The target was an ABC transporter substrate-binding protein from Bradyrhizobium.

Target sequence: MALVTSGNGAVIREMIRAALASMGYDEDKNLIVDFREANGRYAVLPELVAELIALRPDVIIAEATPAIAAAQKATSGIPIVMAPATDPIGSGFVKSFTHPGGNITGVANMFGDLTAKTLDILRLVFPNAKKIGVLISDNPTHPALLDVAKRAAAATGIAAEGFTARNPEDIEATFVQMKDANCEVVYVLADPPRPVLPQIALKFALPTIFQVNSYVSLGGLMSYGPNIPSFFTMAAQYVDRILKGAKPADLPVERPTTFEFKINLHTAKALGLTIPEQVLLMADQVIE

Starting minibinder sequence: MIVAMWTYELKSGDFVLVEYESDGTAYVKVLDQFGIDVMEPIRVENVTEDEAYELFEEAVEEYE

Backbone model:
């Protein structure tokens, strides 16, 4: 099998290895795992995928939409497991959730469906906010997700503007741009982890809400999103079914079953914010 | 209150995080990329911001 990740893949590779081992697939005996990682540099993905395909894998796990898109372009015959995809129908990976119809199946992250709830939470904490920045990258799903955020924000009387940080090195300059544009809150779309984000947001005194929950542990103010580790154990189950003869075209796309709201009160205090009691009661985790 | 913070992504995909507070306390943390503590946070009192940054550099070297 092959594994290609859009981000840092080290922990993901280990999680998939452990899940496959629990199903009787042992990397030292009956499983070969060829692994490539882009580390957030999506332009290298076509080359990484070409190297993996040259090894003739029985199945490819592709982590996140950039890697899936590269794998789709490179092969129509090798099974591809999405771990996960954003908007797999709109991205052109599958015909439907129930009948994918091609060589691509796996897990959807449903980030686009969370935006209205995220903005509802934002308005409870910042009832007078008039402008938000939406931090995006060159991730191909981000233009459509930005449009969703702009429409959801406009429905509540909030202006939303996109700001692009292609690489982690661009993030600080992007925060300067958001401050200069009078953004009051930053909505951070899902991407491979950029651990410097909470540090930079605090430096600029800009409140954040993340689609990825791990940022709250790193000092981010708030997050609303799915349990990301579960995507990789689910992806391993698709590999097992495909290796046992299941056709990707007939394997339904799975969705996350739960979404988690997290708050860091230590960060709220550093920003001089008082979080309303009703918002604290909504949180699945509060860090003090 | 937090007045400085430093993060580093280790080769493993884990993160080193050091938080420095205005009262001279530093917290040294190691988290996996999903935000779960790999170890108990270490609390160090009566340090300067420069000493807290040295703790950060030492933690990066130790866990890299």
């Amino acid at each position: 099998m092959a594994l290609v990740t859009s981000g840092n893949g080290a922990v993901i590779r280990e999680m998939i290895r452990a899940a496959l081992a629990s199903m009787g697939y042992d990397e030292d005996k009956n499983l070969i795992v060829d692994f490539r990682e882009a580390n957030g540099r999506y332009a290298v993905l076509p080359e990484l995928v070409a190297e993996l395909i040259a090894l003739r894998p029985d199945v490819i796990i592709a982590e996140a939409t950039p890697a899936i898109a590269a794998a789709q372009k490179a092969t129509s015959g090798i099974p591809i497991v999405m771990a996960p995809a954003t908007d797999p129908i709109g991205s052109g990976f599958v015909k439907s959730f129930t009948h994918p119809g091609g060589n691509i199946t796996g897990v959807a992250n449903m980030f686009g469906d969370l935006t209205a709830k995220t903005l509802d939470i934002l308005r409870l904490v910042f009832p007078n906010a008039k402008k938000i920045g939406v931090l995006i990258s060159d991730n191909p799903t981000h233009p459509a997700l930005l449009d969703v955020a702009k429409r959801a924000a406009a429905a509540t009387g909030i202006a939303a503007e996109g700001f692009t940080a292609r690489n982690p090195e661009d993030i600080e300059a992007t925060f300067v741009q958001m401050k200069d544009a009078n953004c009051e809150v930053v909505y951070v779309l899902a991407d491979p982890p950029r651990p410097v984000l909470p540090q930079i947001a605090l430096k600029f005194a800009l409140p954040t809400i993340f689609q990825v929950n791990s940022y709250v542990s790193l000092g981010g103010l708030m997050s609303y999103g799915p349990n990301i580790p579960s995507f990789f154990t689910m992806a391993a189950q698709y590999v097992d079914r495909i290796l046992k003869g299941a056709k990707p075209a007939d394997l339904p796309v799975e969705r996350p079953t739960t979404f988690e709201f997290k708050i860091n009160l230590h960060t709220a205090k550093a920003l001089g914010l008082t979080i309303p009691e009703q918002v604290l009661l909504m949180a699945d985790q509060v860090i003090e | 209150m937090i007045v400085a913070m430093w993060t580093y992504e280790l080769k493993s995909g884990d993160f080193v995080l050091v938080e420095y507070e205005s009262d001279g306390t530093a917290y040294v943390k190691v988290l996996d990329q999903f935000g779960i503590d790999v170890m108990e946070p270490i609390r160090v009192e009566n340090v300067t911001e420069d000493e807290a940054y040295e703790l950060f550099e030492e933690a990066v070297e130790e866990y890299e």

Every structure and binding effect described here was predicted by computation rather than measured.

The first candidate carried the binder changes D14K and F15L, and ranked lower than the starting baseline. F15, on the second strand, had rested against target P193, P195 and L218; leucine lost P193, and binder T7 lost its hydrogen bond to the target P195 backbone. K14 gave up a marginal contact with target V11. Either the missing ring or the reversed charge could have been responsible.

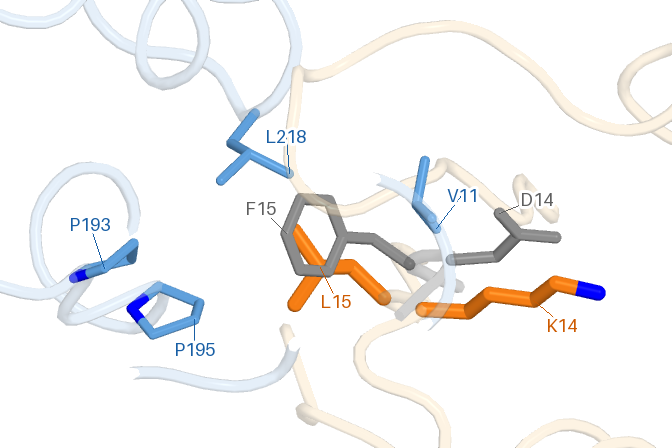
F15L and D14K are shown with target V11, P193, P195 and L218, with old side chains gray, new ones orange and target residues blue. Throughout, dashed lines are the polar contacts of just the one model drawn; only those that persist from model to model count as bonds in the text.

With E21D and F34L, predicted affinity fell. F34 had reached from a binder loop into a hydrophobic patch formed by target V11, M15, I228, P229 and F232. Leucine kept only P229, suggesting that it was too small to fill the site. The shorter D21 also lost a faint contact with target H266.

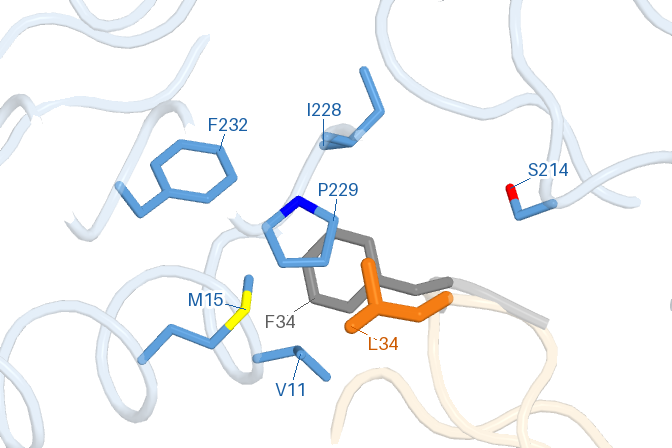
F34L is shown among target V11, M15, I228, P229 and F232.

The pair I2L and F15Y was predicted to be beneficial and became the baseline. L2 lay against target L202 and H266, as isoleucine had, and binder E21 now also packed against H266. Y15 retained target P195 and L218. The P193 contact and the T7 bond to P195 disappeared, just as with L15, so those losses alone probably did not explain the first candidate's decline.

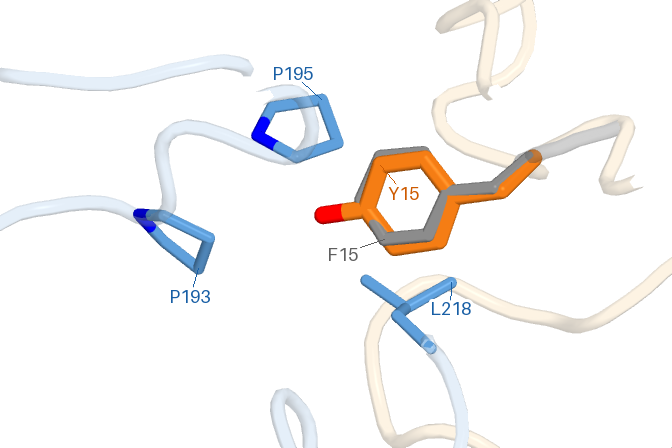
F15Y is shown beside target P193, P195 and L218.

A candidate combining L31Q and D37E ranked lower. L31, on the third strand, had contacted target S217 and L218. Glutamine formed hydrogen bonds to S217 but left L218, while position 37 stayed off the interface. The new polar bonds may not have repaid the loss of nonpolar packing.

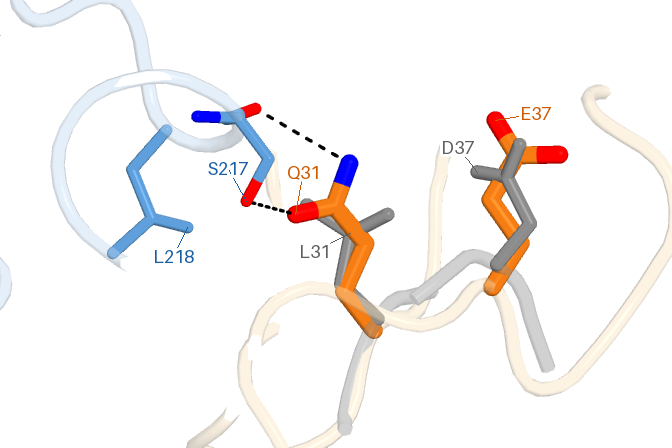
L31Q and D37E appear with target S217 and L218.

Predicted affinity fell sharply with E19D and F34Y. Tyrosine kept target V11, M15 and P229 but lost I228 and F232, perhaps because its hydroxyl was poorly accommodated among nonpolar side chains. D19 no longer grazed target H266, however, and binder E21 stopped packing there, so the penalty could have arisen at either site.

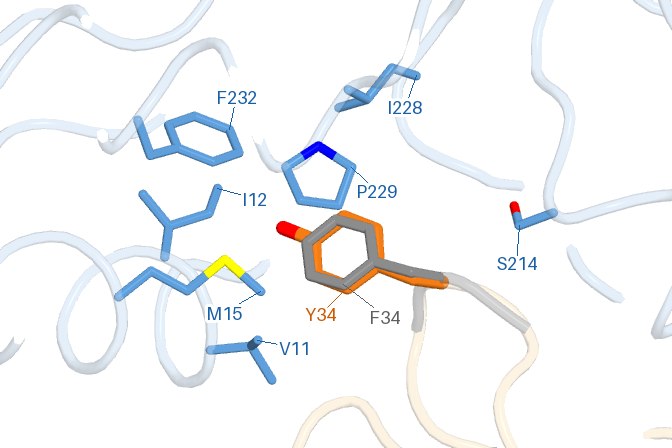
F34Y is shown among target V11, M15, I228, P229 and F232.

Together, S12A, L17E and Q33G were predicted to be strongly deleterious. No reliable binding pose emerged, leaving only the old contacts as clues. S12 had been peripheral, whereas L17 had lain against target L218 and Q33 against target V11. A charge beside L218, or a more flexible loop preceding binder F34, might have disrupted the fit.

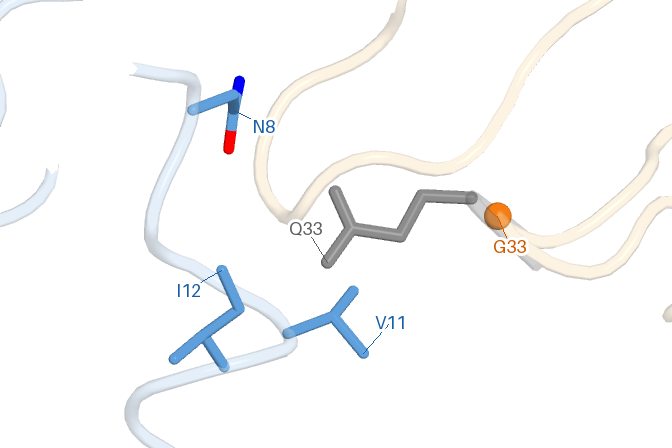
Q33G is shown near target N8, V11 and I12, with the candidate superimposed on the baseline pose.

The candidate bearing G13S and F34D ranked far lower. It could not be placed confidently on the target. G13 had only skimmed target N8 and A10, whereas F34 had occupied the hydrophobic patch, where burying a carboxylate would be costly. That seemed the likelier cause, although replacing glycine can also strain a backbone.

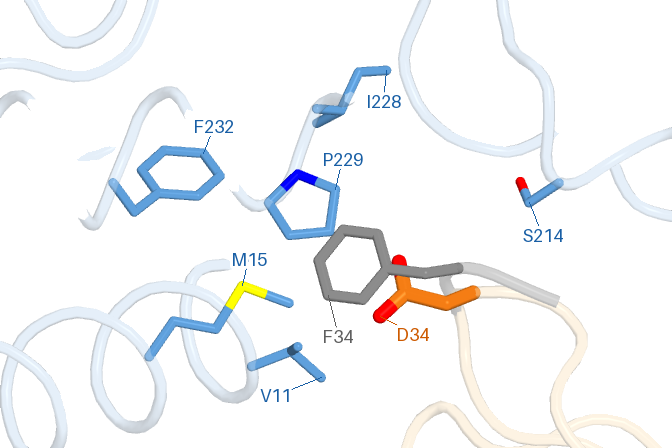
F34D appears with target V11, M15, I228, P229 and F232.

When M1Y, W6L and E21L were combined, predicted affinity fell steeply. The binder's first residue moved from target A270 to K269, and position 6 remained barely in reach of target Q199. The clearest loss was the hydrogen bond from binder E21 to target H266, which a leucine side chain cannot form.

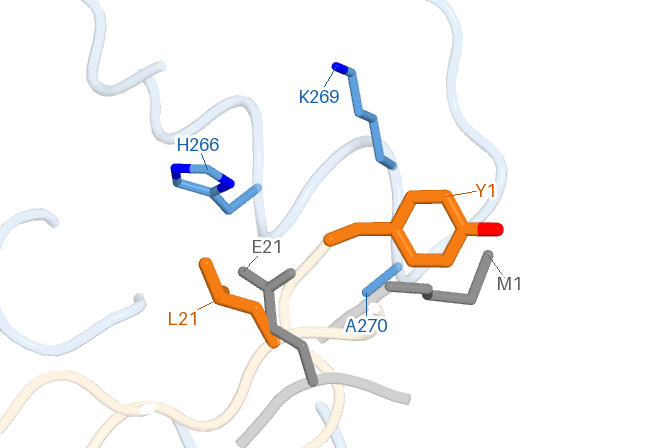
M1Y and E21L are shown beside target H266, K269 and A270.

M5F with E21Q ranked far lower. On the first strand, F5 kept methionine's contacts with target P198, Q199, L202 and G219, and binder T7 gained hydrogen bonds. However, Q21 lost target H266, binder L2 lost target L202, and binder L31 lost target L218. The rigid ring may have displaced its neighbors, though its effect could not be separated from that of E21Q.

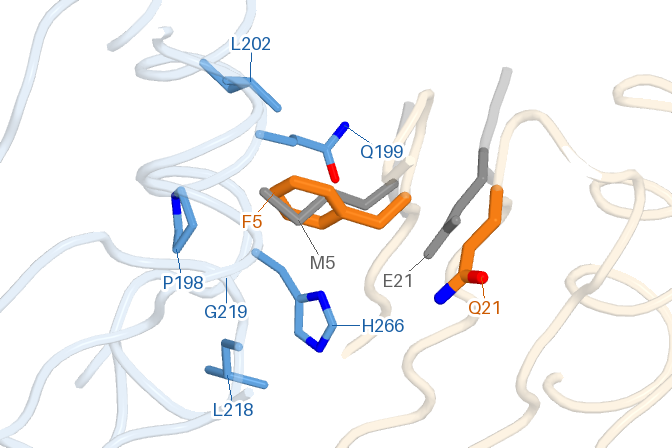
M5F and E21Q appear with target P198, Q199, L202, G219 and H266.

Predicted affinity rose with A4K, M5I and V16A, and all three entered the baseline. I5 packed against target Q199 and L202 while relinquishing P198 and G219. K4 just brushed L202, and position 16 made no lasting contact before or after. The contacts did not explain the gain; one possibility was that β-branched isoleucine stabilized the strand.

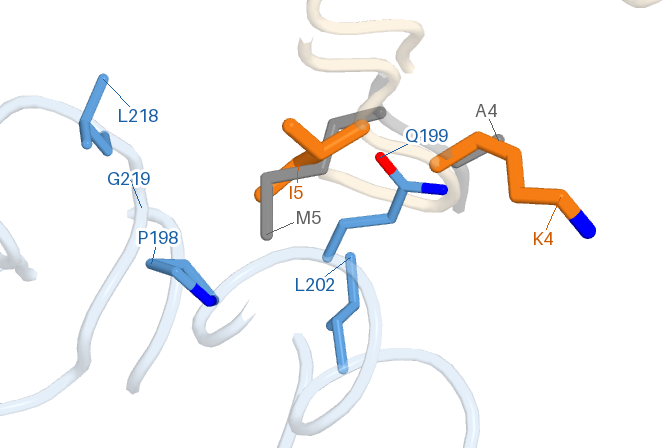
M5I and A4K are shown near target P198, Q199, L202 and G219.

The combination of K11R, L17P and Q33R was predicted to be highly deleterious. R11 lost a slight contact with target N8. R33 lay against target N8 and V11 but lacked glutamine's hydrogen bond to the N8 backbone. P17 still met target L218, yet proline has no backbone amide hydrogen and may have disturbed the binder's sheet.

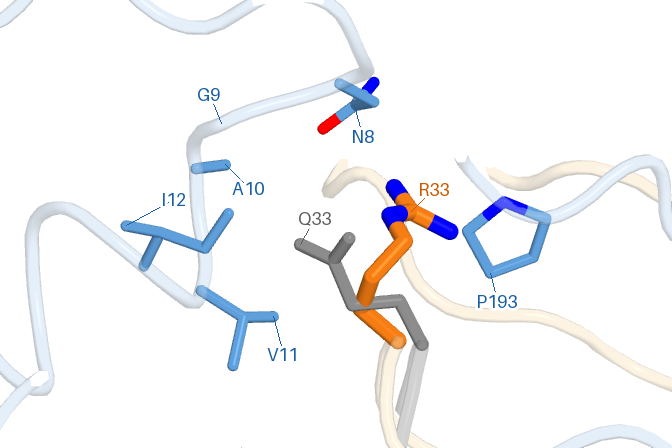
Q33R is shown beside target N8, V11 and neighboring residues.

W6S and E9L gave a candidate that ranked lower. Both first-strand positions were marginal to the interface: S6 still grazed target Q199, and L9 grazed target P195 but no longer N8. Binder T7 even regained its bond to the P195 backbone. These small shifts offered no clear explanation.

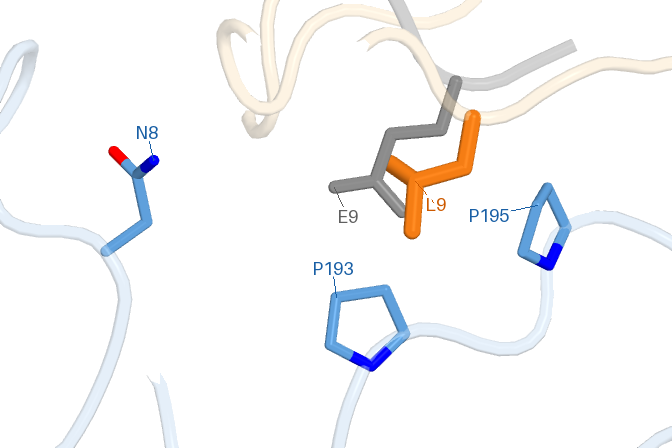
E9L appears with target N8, P193 and P195.

L31Y and Q33A were predicted to be roughly neutral, and the baseline was retained. A33 kept target V11 without the bond to target N8, suggesting that this bond was dispensable. Y31 kept target S217 but lost L218, as Q31 had. This time binder T7 picked up L218, which may have compensated.

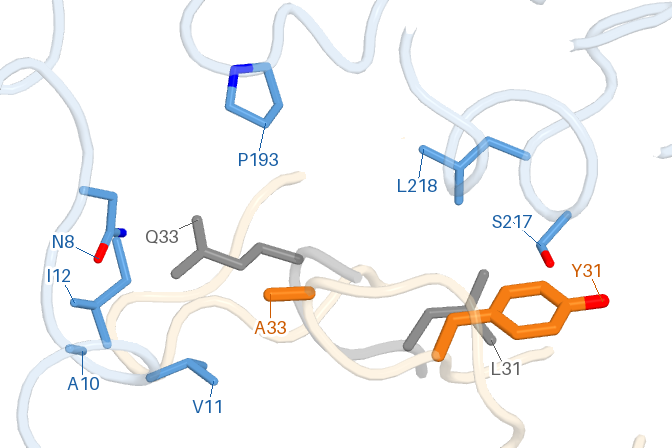
Q33A and L31Y are shown with target N8, V11, S217 and L218.

With L2I, Q33L and F34I, predicted affinity fell greatly, and no dependable pose was found. Isoleucine at position 2 had been accommodated in the starting design, and position 33 had tolerated alanine. Suspicion therefore rested mainly on I34, which probably could not cover the hydrophobic patch as the flat phenyl ring had.

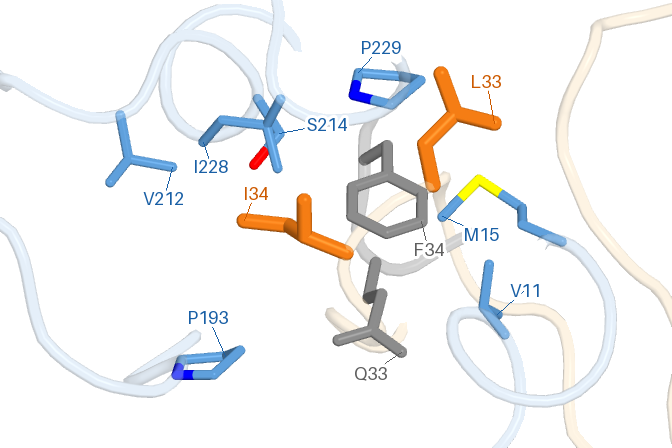
F34I and Q33L appear among target V11, M15, S214, I228 and P229.

The candidate with M1R and I5V ranked much lower. M1 had packed against target K269 and A270, and I5 against target Q199 and L202; the replacements hardly reached these partners. Binder L17 also lost target L218. Valine is β-branched too but may have been too short, while arginine may have been repelled by K269.

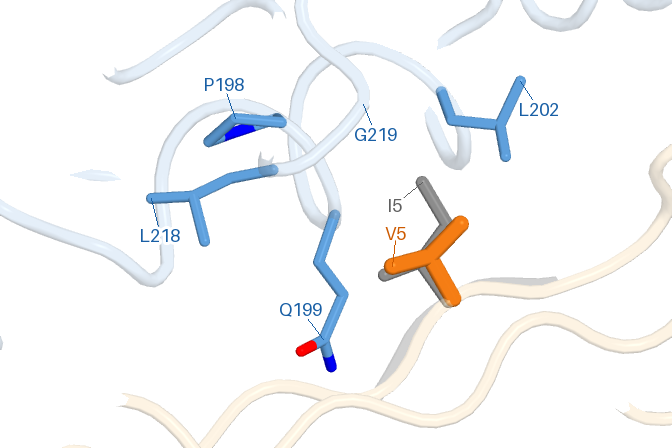
I5V is shown near target Q199, L202 and L218.

D14L and I36N were predicted to be beneficial and were kept. L14 only brushed target V11, as aspartate had, and position 36 made no persistent contact in either form. The contacts did not account for the improvement.

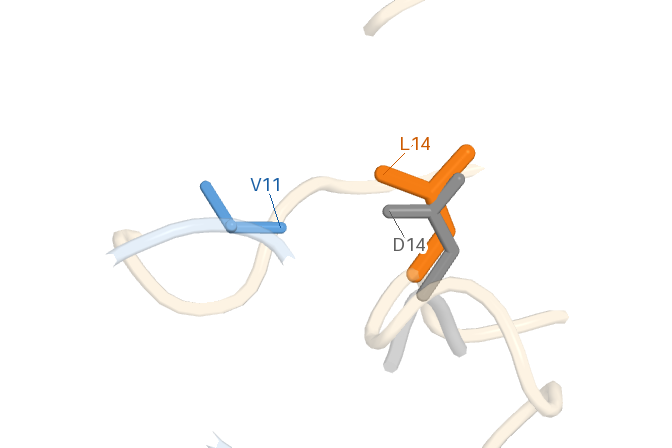
D14L is shown beside target V11.

This candidate was the best overall. Carrying I2L, A4K, M5I, D14L, F15Y, V16A and I36N, it ranked far higher than the starting design, and its interface was predicted with confidence.

Final sequence: MLVKIWTYELKSGLYALVEYESDGTAYVKVLDQFGNDVMEPIRVENVTEDEAYELFEEAVEEYE

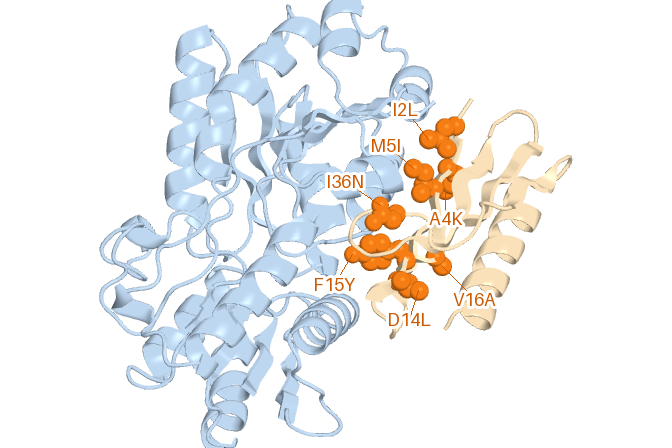
The final complex is shown with the target pale blue, the binder pale orange and the side chains that differ from the start as orange spheres.

For this target, the predictions favored phenylalanine at binder position 34, set against target V11, M15, I228, P229 and F232. Every candidate that replaced it, whether with leucine, isoleucine, tyrosine or aspartate, ranked lower, although no change was tested alone. They also favored medium-sized nonpolar side chains at binder L2 and I5 around target L202, an aromatic ring at position 15 against target P195 and L218, and leucine at position 31 beside target S217 and L218, where tyrosine appeared tolerable.

Among polar contacts, the predictions favored keeping binder E21 hydrogen-bonded to target H266. The best design also bonded binder E9 to target N8, and the backbones of binder T7, Q33 and G35 to target Q199, S214 and S217, respectively. Changes to avoid, judging from the combinations that ranked lower, included replacing binder F34, E21 or M1, placing phenylalanine or valine at position 5, and introducing glutamate or proline at position 17.